# Reshaping a minibinder against a probable molybdenum cofactor guanylyltransferase

The surface covered by the binder was a largely hydrophobic patch, formed by two helices and a strand and bordered by loops carrying polar and charged side chains. It belonged to a probable molybdenum cofactor guanylyltransferase from a Deltaproteobacteria bacterium. All structures and binding outcomes here were predicted by a computational model, and none was measured in an experiment.

Target sequence: MKLDHIEGAILVGGASRRMGRDKARLEWNGVPLVERVANVLSSCLTRVRLVIRPGDEPPLGLPCIEDIRSARAPMVGVHAALQACERDAVLVAACDLPEIDVKLVLALLALAPHGNGPDVVAPMGAKGYEPLLAVYRTRLLPELERRIEGGELSLQSLLDDVETLAIPEATLRQIDPELRSLRNVNYPEDL

Starting binder sequence: DREYEQIKKFWKNLSDFFEEYFPELADDFEEMYEEVKEMVTEKGLSKKEVRERARERYEDLKKKYDDLEAFLLWILLLVFAELLMAAR

Predicted starting complex, target first:
């Protein structure tokens, strides 16, 4: 069964020059990183799109959202996803989560129902929120616009300042003791 | 206080979600919610005891529902229990 109260968005346009090539196309156990994330999200959601920079070639055959600002900050990608959204929330995922877990995704979606509720639903990992595997309400658009225009681009700071519901670290470790589902791939040697 | 009101708000949101998307689970969700609330606020059970009781209920639910449905009930009630325990 697929849920339709939230749209999914995968942030692809954050390619790191440190990687030497498009991170989304790097493989983990023989599957491109972006494809692994897309498969999990698409198993739960009726609509999943890729957030890309204008002019970039999409790595998958999914619909795309062009991030016109072409920003280097994840908050700008989140803003683009919310601006294009036709529901009242978006599940935003980074493309570099090779062990993303469908169970965690379902929990996040369930904690963000229609109507009144938190502005953000996010896992709380060892180093703080995981803002790039989280549900964001579209009502955050004015706040995001103010922060982007003011150069205040920290997602951790945003989540500290708004109504954020966290899945506690202790709860996450009941299903994923090493928090593998929240690990990013930042450098080629992490592969 | 503010934390308790936020917890009530989350419970209402979860109840609405189950009624809309998983109506077959709504009665079990409400039963488990009341059980966890009793364990935490009335009986004062420890985190370990609450987790063990929730795990036992999860194993029973797997007999009735598919694995993802049973998991969803279990993880959401663990989140609720953690919020309640943190509020006190």
């Amino acid at each position: 069964m697929k849920l339709d109260h939230i749209e999914g968005a995968i942030l692809v346009g954050g390619a790191s020059r440190r990687m030497g090539r498009d991170k989304a196309r790097l493989e983990w156990n023989g599957v491109p990183l972006v494809e692994r994330v897309a498969n999990v999200l698409s198993s739960c959601l009726t609509r999943v799109r890729l957030v890309i920079r204008p002019g970039d070639e999409p790595p998958l055959g999914l619909p795309c959202i062009e991030d016109i600002r072409s920003a280097r900050a994840p908050m700008v990608g989140v803003h683009a996803a919310l601006q294009a959204c036709e529901r009242d929330a978006v599940l935003v995922a980074a493309c570099d989560l090779p062990e993303i877990d469908v169970k965690l995704v379902l929990a996040l979606l369930a904690l963000a129902p229609h109507g009144n509720g938190p502005d953000v639903v996010a896992p709380m990992g060892a180093k703080g929120y995981e803002p790039l595997l989280a549900v964001y309400r579209t009502r955050l658009l004015p706040e995001l616009e103010r922060r982007i225009e003011g150069g205040e681009l920290s997602l951790q700071s945003l989540l500290d300042d708004v109504e954020t519901l966290a899945i506690p670290e202790a709860t996450l470790r009941q299903i994923d003791p090493e928090l593998r589902s929240l690990r990013n791939v930042n450098y080629p040697e992490d592969l | 206080d503010r934390e308790y009101e936020q917890i009530k708000k989350f419970w209402k949101n979860l109840s609405d979600f189950f009624e809309e998307y998983f109506p077959e689970l709504a009665d079990d969700f409400e039963e488990m919610y009341e059980e966890v609330k009793e364990m935490v606020t009335e009986k004062g059970l420890s985190k370990k005891e609450v987790r063990e009781r929730a795990r036992e209920r999860y194993e029973d639910l797997k007999k009735k529902y598919d694995d993802l449905e049973a998991f969803l009930l279990w993880i959401l009630l663990l989140v609720f229990a953690e919020l309640l325990m943190a509020a006190r």

The 88-residue binder met this patch mainly through two helices. Its fourth helix lay across target Leu106, Ala107, Ala110, Leu111, Ile167 and Ile175, while its first reached the target's N-terminus and the loop around Asn116. Each trial changed the template, meaning the best design so far, and was compared with it.

## Trial 1: Glu20 to Asn, Tyr21 to Leu

With these two changes, the binder scored far below the template. Tyr21 had rested against target Leu3 and His5 and hydrogen-bonded to Asp4, while Glu20 had only grazed His114. Neither replacement kept a steady contact, and binder Lys9 stopped packing against target Asn116. Losing the tyrosine's ring and hydroxyl was the likelier cause, although the changes were not separated.

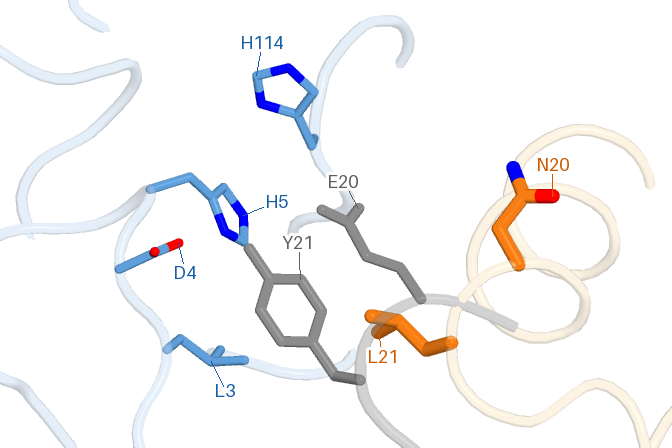
Binder Tyr21 to Leu and Glu20 to Asn, with old side chains gray, new ones orange, and target Leu3, Asp4, His5 and His114 blue. Only one of the repeated predictions is pictured each time, with dashes for its possible hydrogen bonds; the text follows the consensus of the predictions, so the two can differ.

## Trial 2: Phe10 to Leu, Ile75 to Gly, Glu82 to Leu

This variant was predicted to bind far worse, and it could not be placed reliably on the target. In the template, Phe10 met target Pro118 and Leu165, Ile75 met Ala107, Thr171 and Ile175, and Glu82 met Pro168. Glycine has no side chain and tends to loosen helices, making the change at position 75 a plausible culprit.

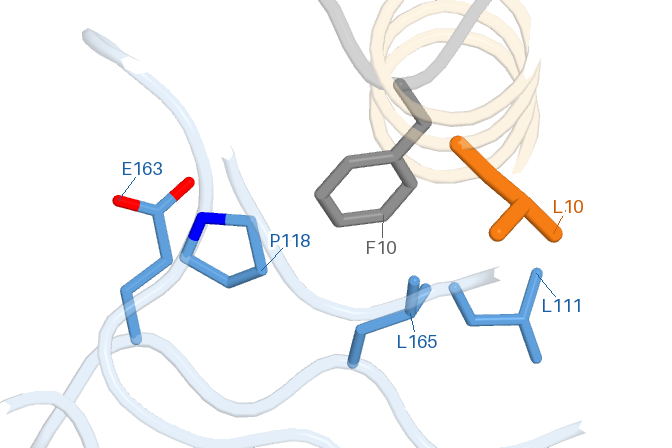
Binder Phe10 to Leu, beside target Leu111, Pro118, Glu163 and Leu165.

## Trial 3: Tyr21 to Trp, Glu82 to Met, Leu83 to Tyr

Predicted affinity was far lower, with no dependable binding pose. Tyr21 had fitted against the target's N-terminus, Glu82 against Pro168 and Leu83 against Leu165. Larger rings may have fitted these sites poorly, and tryptophan lacked the tyrosine's hydroxyl for bonding to target Asp4.

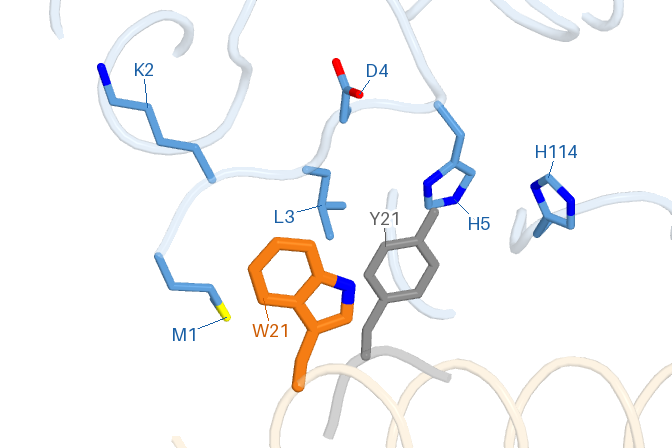
Binder Tyr21 to Trp, near target Met1 through His5 and His114.

## Trial 4: Phe17 to Leu, Leu68 to Tyr, Glu82 to Ile

The combination ranked far worse, and its placement was uncertain. Phe17 had bridged target Leu3 and Ala110, Leu68 had touched Leu106, and Glu82 had lain against Pro168. Shrinking one hydrophobic side chain while enlarging another may have spoiled the match in shape.

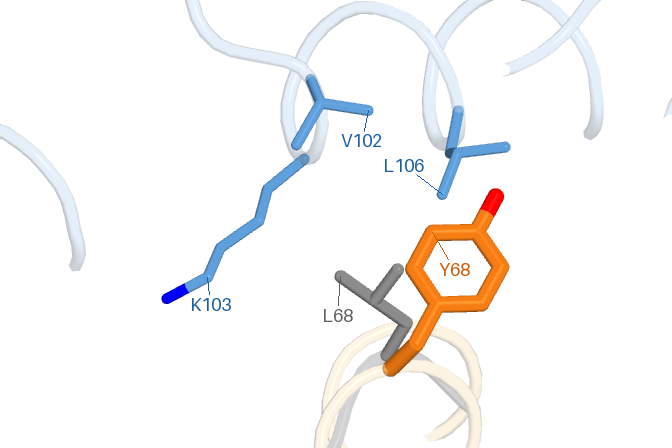
Binder Leu68 to Tyr, laid onto the template's pose beside target Val102, Lys103 and Leu106.

## Trial 5: Tyr21 to Lys, Phe22 to Leu, Phe71 to Leu

These changes were predicted to destabilize the complex severely, and no trustworthy pose emerged. They removed aromatic rings from three sites: Tyr21 at target Leu3 and His5, Phe22 at Met1, and Phe71 at Lys103 and Ile175. A second large loss involving Tyr21 strengthened the suspicion that it mattered.

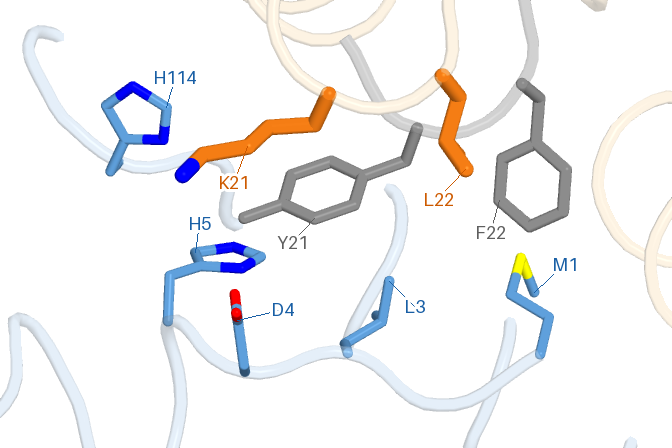
Binder Tyr21 to Lys and Phe22 to Leu, near target Met1, Leu3, Asp4, His5 and His114.

## Trial 6: Lys9 to Gln

This single change ranked about level with the template and was not kept. Lys9 had leaned on target Asn116 and formed a salt bridge with Glu163, whereas Gln9 held no steady contact. Binder Phe10 gained packing against target Leu111 and Pro113, and binder Leu14 also reached Pro113. Either the salt bridge contributed little, as is common near solvent, or the new packing offset its loss.

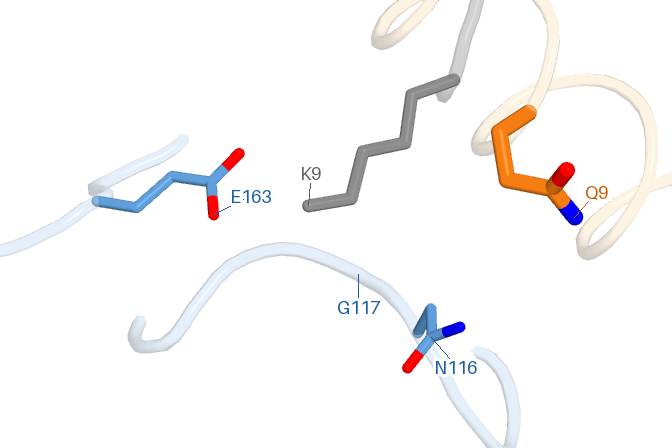
Binder Lys9 to Gln, beside target Asn116, Gly117 and Glu163.

## Trial 7: Ile75 to Glu, Leu76 to Gln

The pair scored far below the template and left the binder's position unresolved. Ile75 and Leu76 had covered the middle of the patch, including target Ala107, Ala110, Leu111 and Ile175. Burying charged or polar groups strips away their water, and this nonpolar surface probably offered little in return.

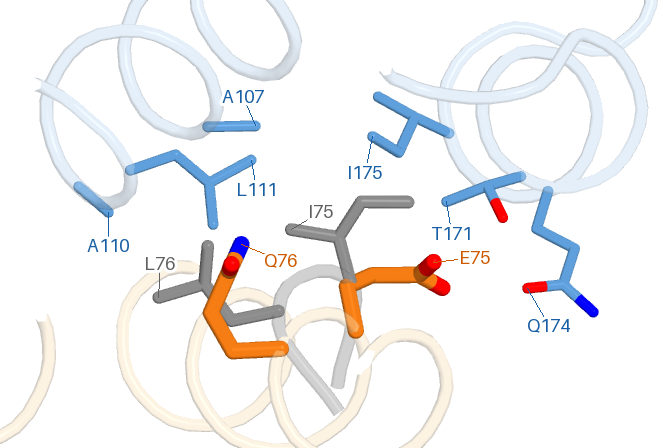
Binder Ile75 to Glu and Leu76 to Gln, with target Ala107, Ala110, Leu111, Thr171, Gln174 and Ile175.

## Trial 8: Lys9 to Gln, Phe10 to Leu, Leu83 to Gln

This variant was predicted to bind better and became the template. Gln9 retained the contact with target Asn116 but not the salt bridge to Glu163, which instead accepted a hydrogen bond from binder Gln6. Leu10 only brushed target Leu111 and Leu165, giving up the phenylalanine's firmer packing, while Gln83 lay against Leu165 as leucine had.

Elsewhere, binder Leu76 gained target Ala107, and binder Leu14 lost Leu111. Glutamine may have suited position 83 by offering both a nonpolar stem and a water-friendly tip, but the contacts did not clearly explain the gain.

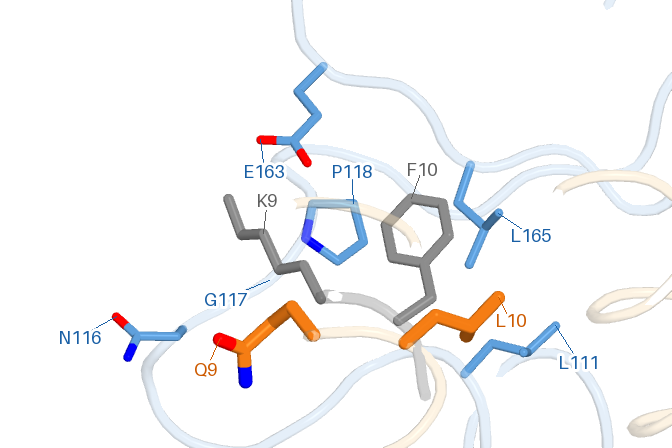
Binder Phe10 to Leu and Lys9 to Gln, with target Leu111, Asn116, Gly117, Pro118, Glu163 and Leu165.

## Trial 9: Phe17 to Met, Leu76 to Tyr, Glu82 to Asp

Predicted affinity fell far below that of the new template, and the pose became unreliable. Phe17 had covered target Ala110, Leu76 had met Ala107, Ala110 and Leu111, and Glu82 had met Pro168. Tyrosine may have been too bulky between the closely apposed helices, though the other changes could have contributed.

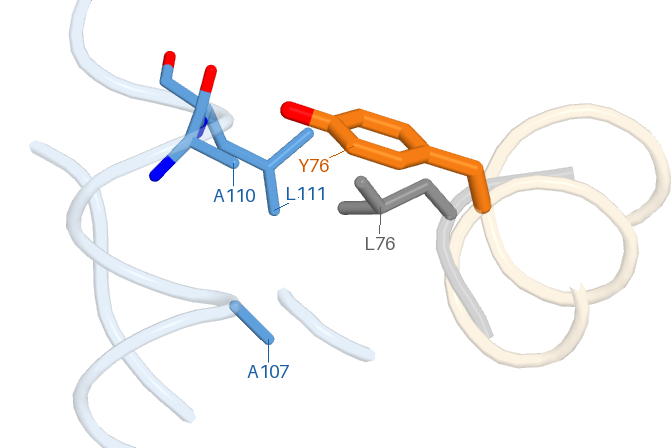
Binder Leu76 to Tyr, laid onto the template's pose beside target Ala107, Ala110 and Leu111.

## Trial 10: Leu10 to Gly, Phe71 to Tyr

Together these ranked worse than the template. Tyr71 preserved the contacts with target Lys103 and Ile175, but Gly10 lost leucine's light touch on Leu111 and Leu165. Binder Gln83 also left target Leu165, although binder Leu14 regained Leu111. Glycine may have opened a gap or weakened the first helix; a cost from the added hydroxyl was also possible.

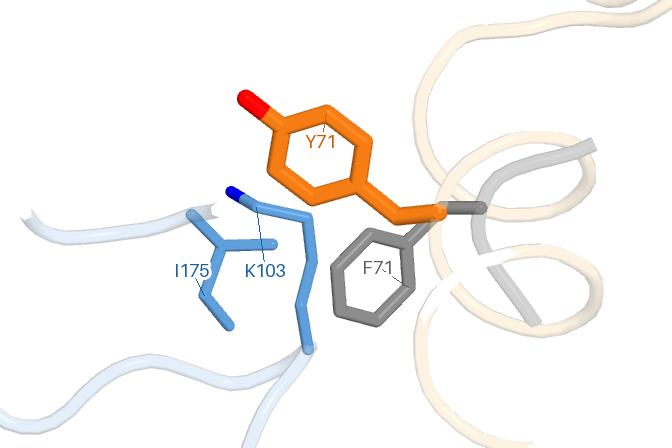
Binder Phe71 to Tyr, beside target Lys103 and Ile175.

## Trial 11: Arg55 to Ser

The change left predicted affinity essentially unaltered and was not adopted. Arg55, on the binder's third helix, had made only glancing contact with target Gln174, and serine made no steady one. That peripheral contact appeared dispensable.

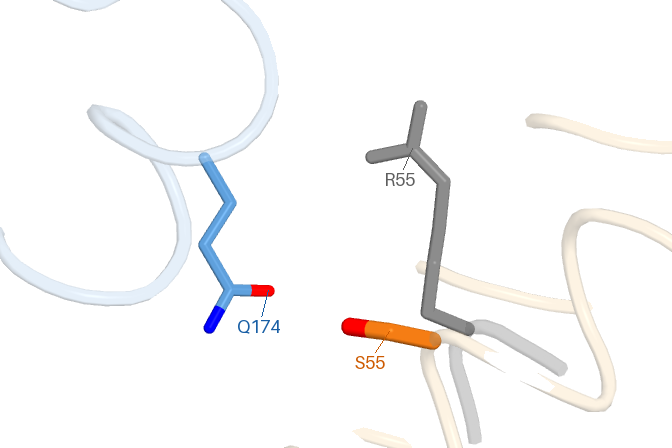
Binder Arg55 to Ser, near target Gln174.

## Trial 12: Gln9 to His, Asn13 to Tyr, Leu76 to Ile

This set was predicted to destabilize the complex greatly. His9 scarcely reached target Asn116, where glutamine had packed. Tyr13 kept target Pro113 and added His114, but lost asparagine's hydrogen bond to the Asn116 backbone. Ile76 held target Ala110 and Leu111 while losing Ala107. A poorer fit at the loop, the helix or both could have been responsible.

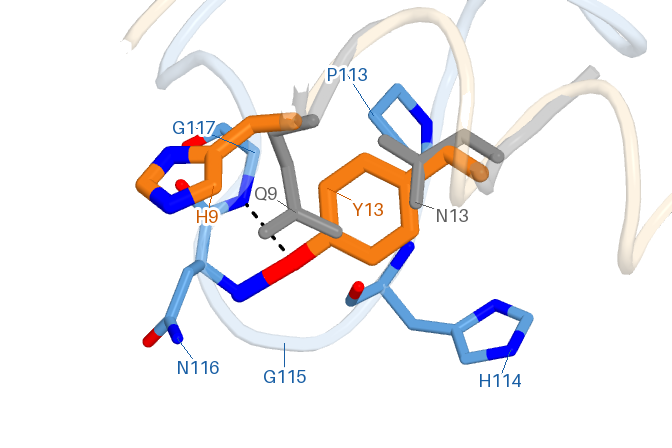
Binder Asn13 to Tyr and Gln9 to His, along target Pro113 through Gly117.

## Trial 13: Asn13 to His, Glu82 to His

The double histidine variant scored about the same, so the template stood. His13 stayed against target Pro113 without the backbone hydrogen bond to Asn116, and His82 took over the contact with Pro168. Neither that bond nor the negative charge at position 82 seemed essential, so the lost bond alone was unlikely to explain trial 12.

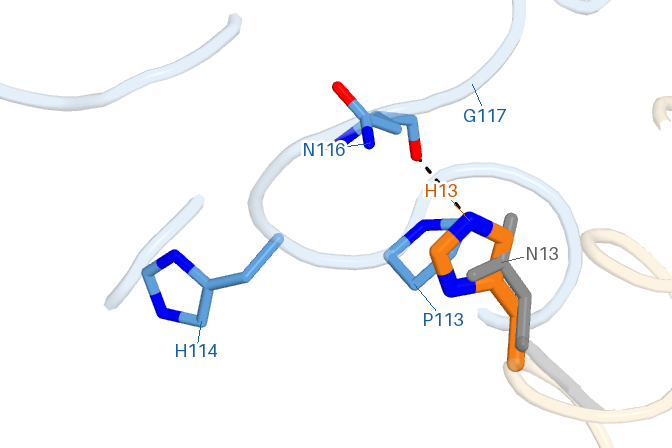
Binder Asn13 to His, beside target Pro113, His114, Asn116 and Gly117.

## Trial 14: Phe71 to Ser, Leu76 to Val

These changes were predicted to stabilize the complex, and both were carried forward. Ser71 kept target Lys103 but lost Ile175, and Val76 kept Leu111 but lost Ala107 and Ala110. Elsewhere, binder Leu14, Tyr21 and Val79 gained packing against target Leu111, His5 and Leu165, respectively, while binder Ile75 lost Thr171. Smaller side chains may have let the rest of the binder settle more snugly, though neither change could be credited alone.

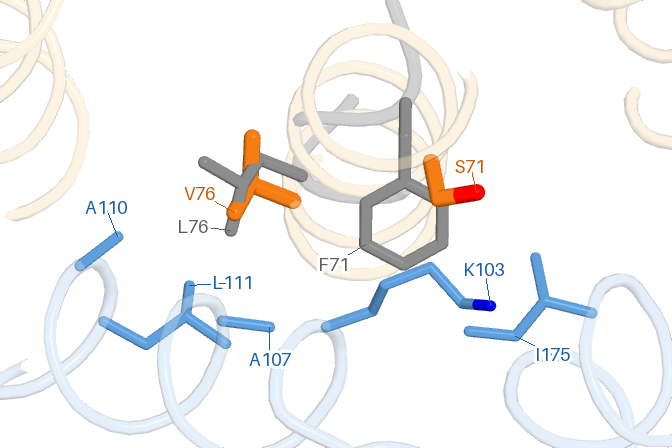
Binder Leu76 to Val and Phe71 to Ser, with target Lys103, Ala107, Ala110, Leu111 and Ile175.

## Trial 15: Leu14 to Trp, Asp67 to Glu

The pair ranked about even with the template and was set aside. Leu14 had touched target Ala110 and Leu111; Trp14 packed against Leu111 and Pro113 and hydrogen-bonded to the Leu111 backbone. Glu67 lost aspartate's salt bridge to target Lys103 despite having the same charge. Binder Trp74 gained target Ile175 as binder Ile75 lost Ile167, so gains and losses may have cancelled.

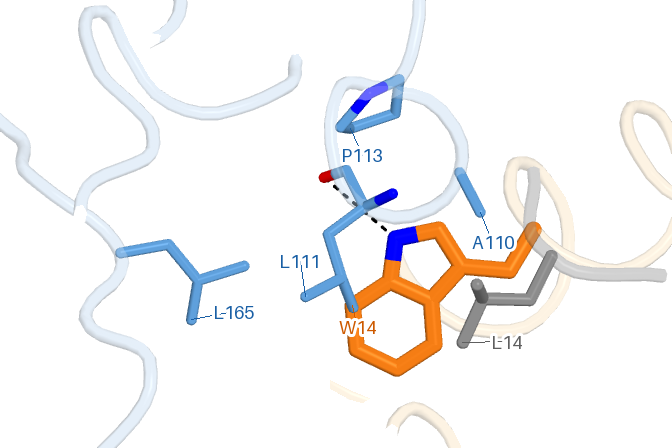
Binder Leu14 to Trp, beside target Ala110, Leu111, Pro113 and Leu165.

## Trial 16: Asp67 to Asn, Leu68 to Lys, Glu82 to Gln

This variant was predicted to bind about equally well and was not kept. Asn67 gave up the salt bridge to target Lys103. Lys68 retained target Leu106 and added Val102, presumably through its long hydrocarbon stem. Gln82 sat more firmly on target Pro168, and binder Phe22 gained Leu106. The extra packing may have balanced the missing charge pair.

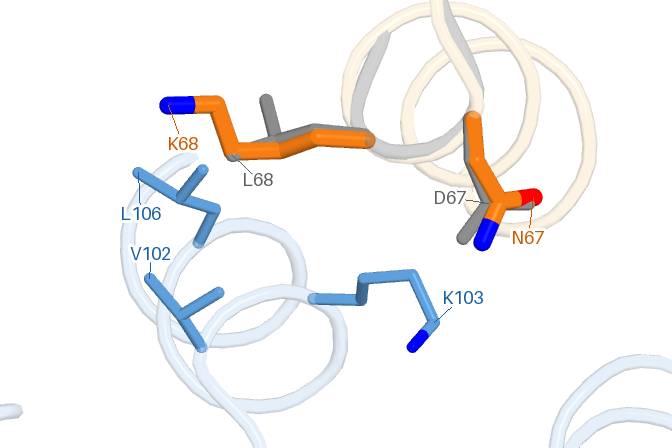
Binder Leu68 to Lys and Asp67 to Asn, near target Val102, Lys103 and Leu106.

## Trial 17: Leu78 to His

This single change scored above the template and was adopted. Leu78 had simply rested against target Thr171, whereas histidine kept that packing and added a hydrogen bond. Binder Trp74 also gained a hydrogen bond to the Thr171 backbone, and binder Tyr58 and Asp67 gained packing against target Gln174 and Lys103, respectively. Threonine bears both a methyl and a hydroxyl group, so a polar ring probably complemented it better than leucine did.

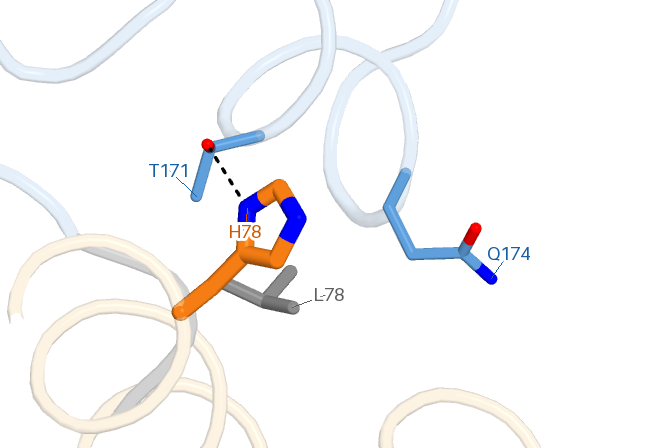
Binder Leu78 to His, beside target Thr171 and Gln174.

## Trial 18: Phe22 to Leu, Asp67 to Lys

Predicted affinity was lower, and the template was retained. Leu22 traded a faint contact with target Leu106 for packing against Met1, and binder Tyr21 gained a hydrogen bond to His5. Lys67 lost the salt bridge and hardly touched target Lys103. Because that bridge had been expendable in trials 15 and 16, repulsion between the lysines was a plausible explanation, although Leu22 may have contributed.

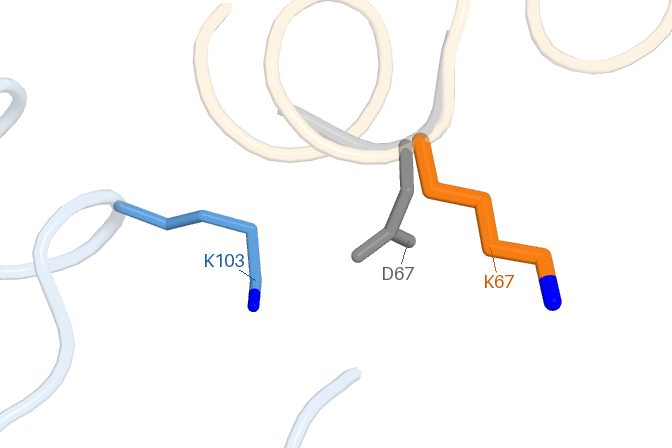
Binder Asp67 to Lys, beside target Lys103.

## The final design

The best design came from trial 17 and ranked far better than the start. It carried Lys9 to Gln, Phe10 to Leu, Phe71 to Ser, Leu76 to Val, Leu78 to His and Leu83 to Gln.

Final binder sequence: DREYEQIKQLWKNLSDFFEEYFPELADDFEEMYEEVKEMVTEKGLSKKEVRERARERYEDLKKKYDDLEASLLWIVLHVFAEQLMAAR

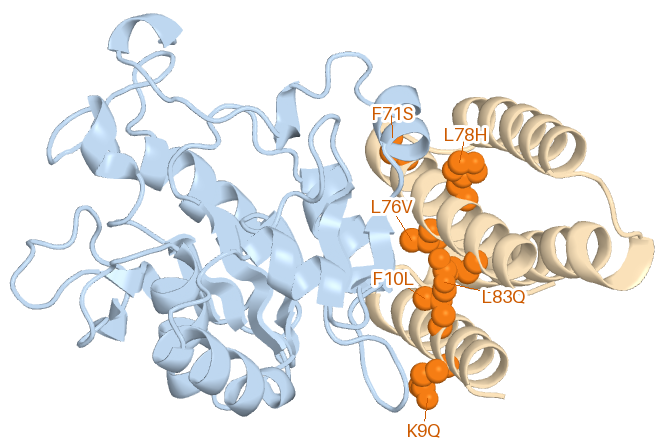
The final complex, with the target pale blue, the binder pale orange and side chains that differ from the start as orange spheres.

## What this target wanted from a binder

The predictions favored a compact aliphatic center, with binder Leu72, Ile75, Val76 and Val79 covering target Leu106, Ala107, Leu111, Leu165, Ile167 and Ile175. On the binder's first helix, Leu14 and the aromatic Phe17 and Tyr21 extended this cover to target Ala110 and the N-terminus. Larger was not necessarily better: Ser71 with Val76 was preferred to the bulkier original pair.

At the rim, the predictions favored polar side chains that could also pack. The clearest case was His78 against target Thr171, the only gain traced to a single change; Gln83 against target Leu165 fitted the same pattern. Binder positions 9, 13, 55, 68 and 82 each tolerated at least one polar alternative.

The predictions disfavored variants that replaced Phe17 or Tyr21, put glycine at position 10 or 75, introduced polar or bulky groups at 75 or 76, or set a lysine at 67 opposite target Lys103. Even the conservative Ile76 fared badly alongside His9 and Tyr13. All these warnings came from combined changes, so the share of each position remained an inference.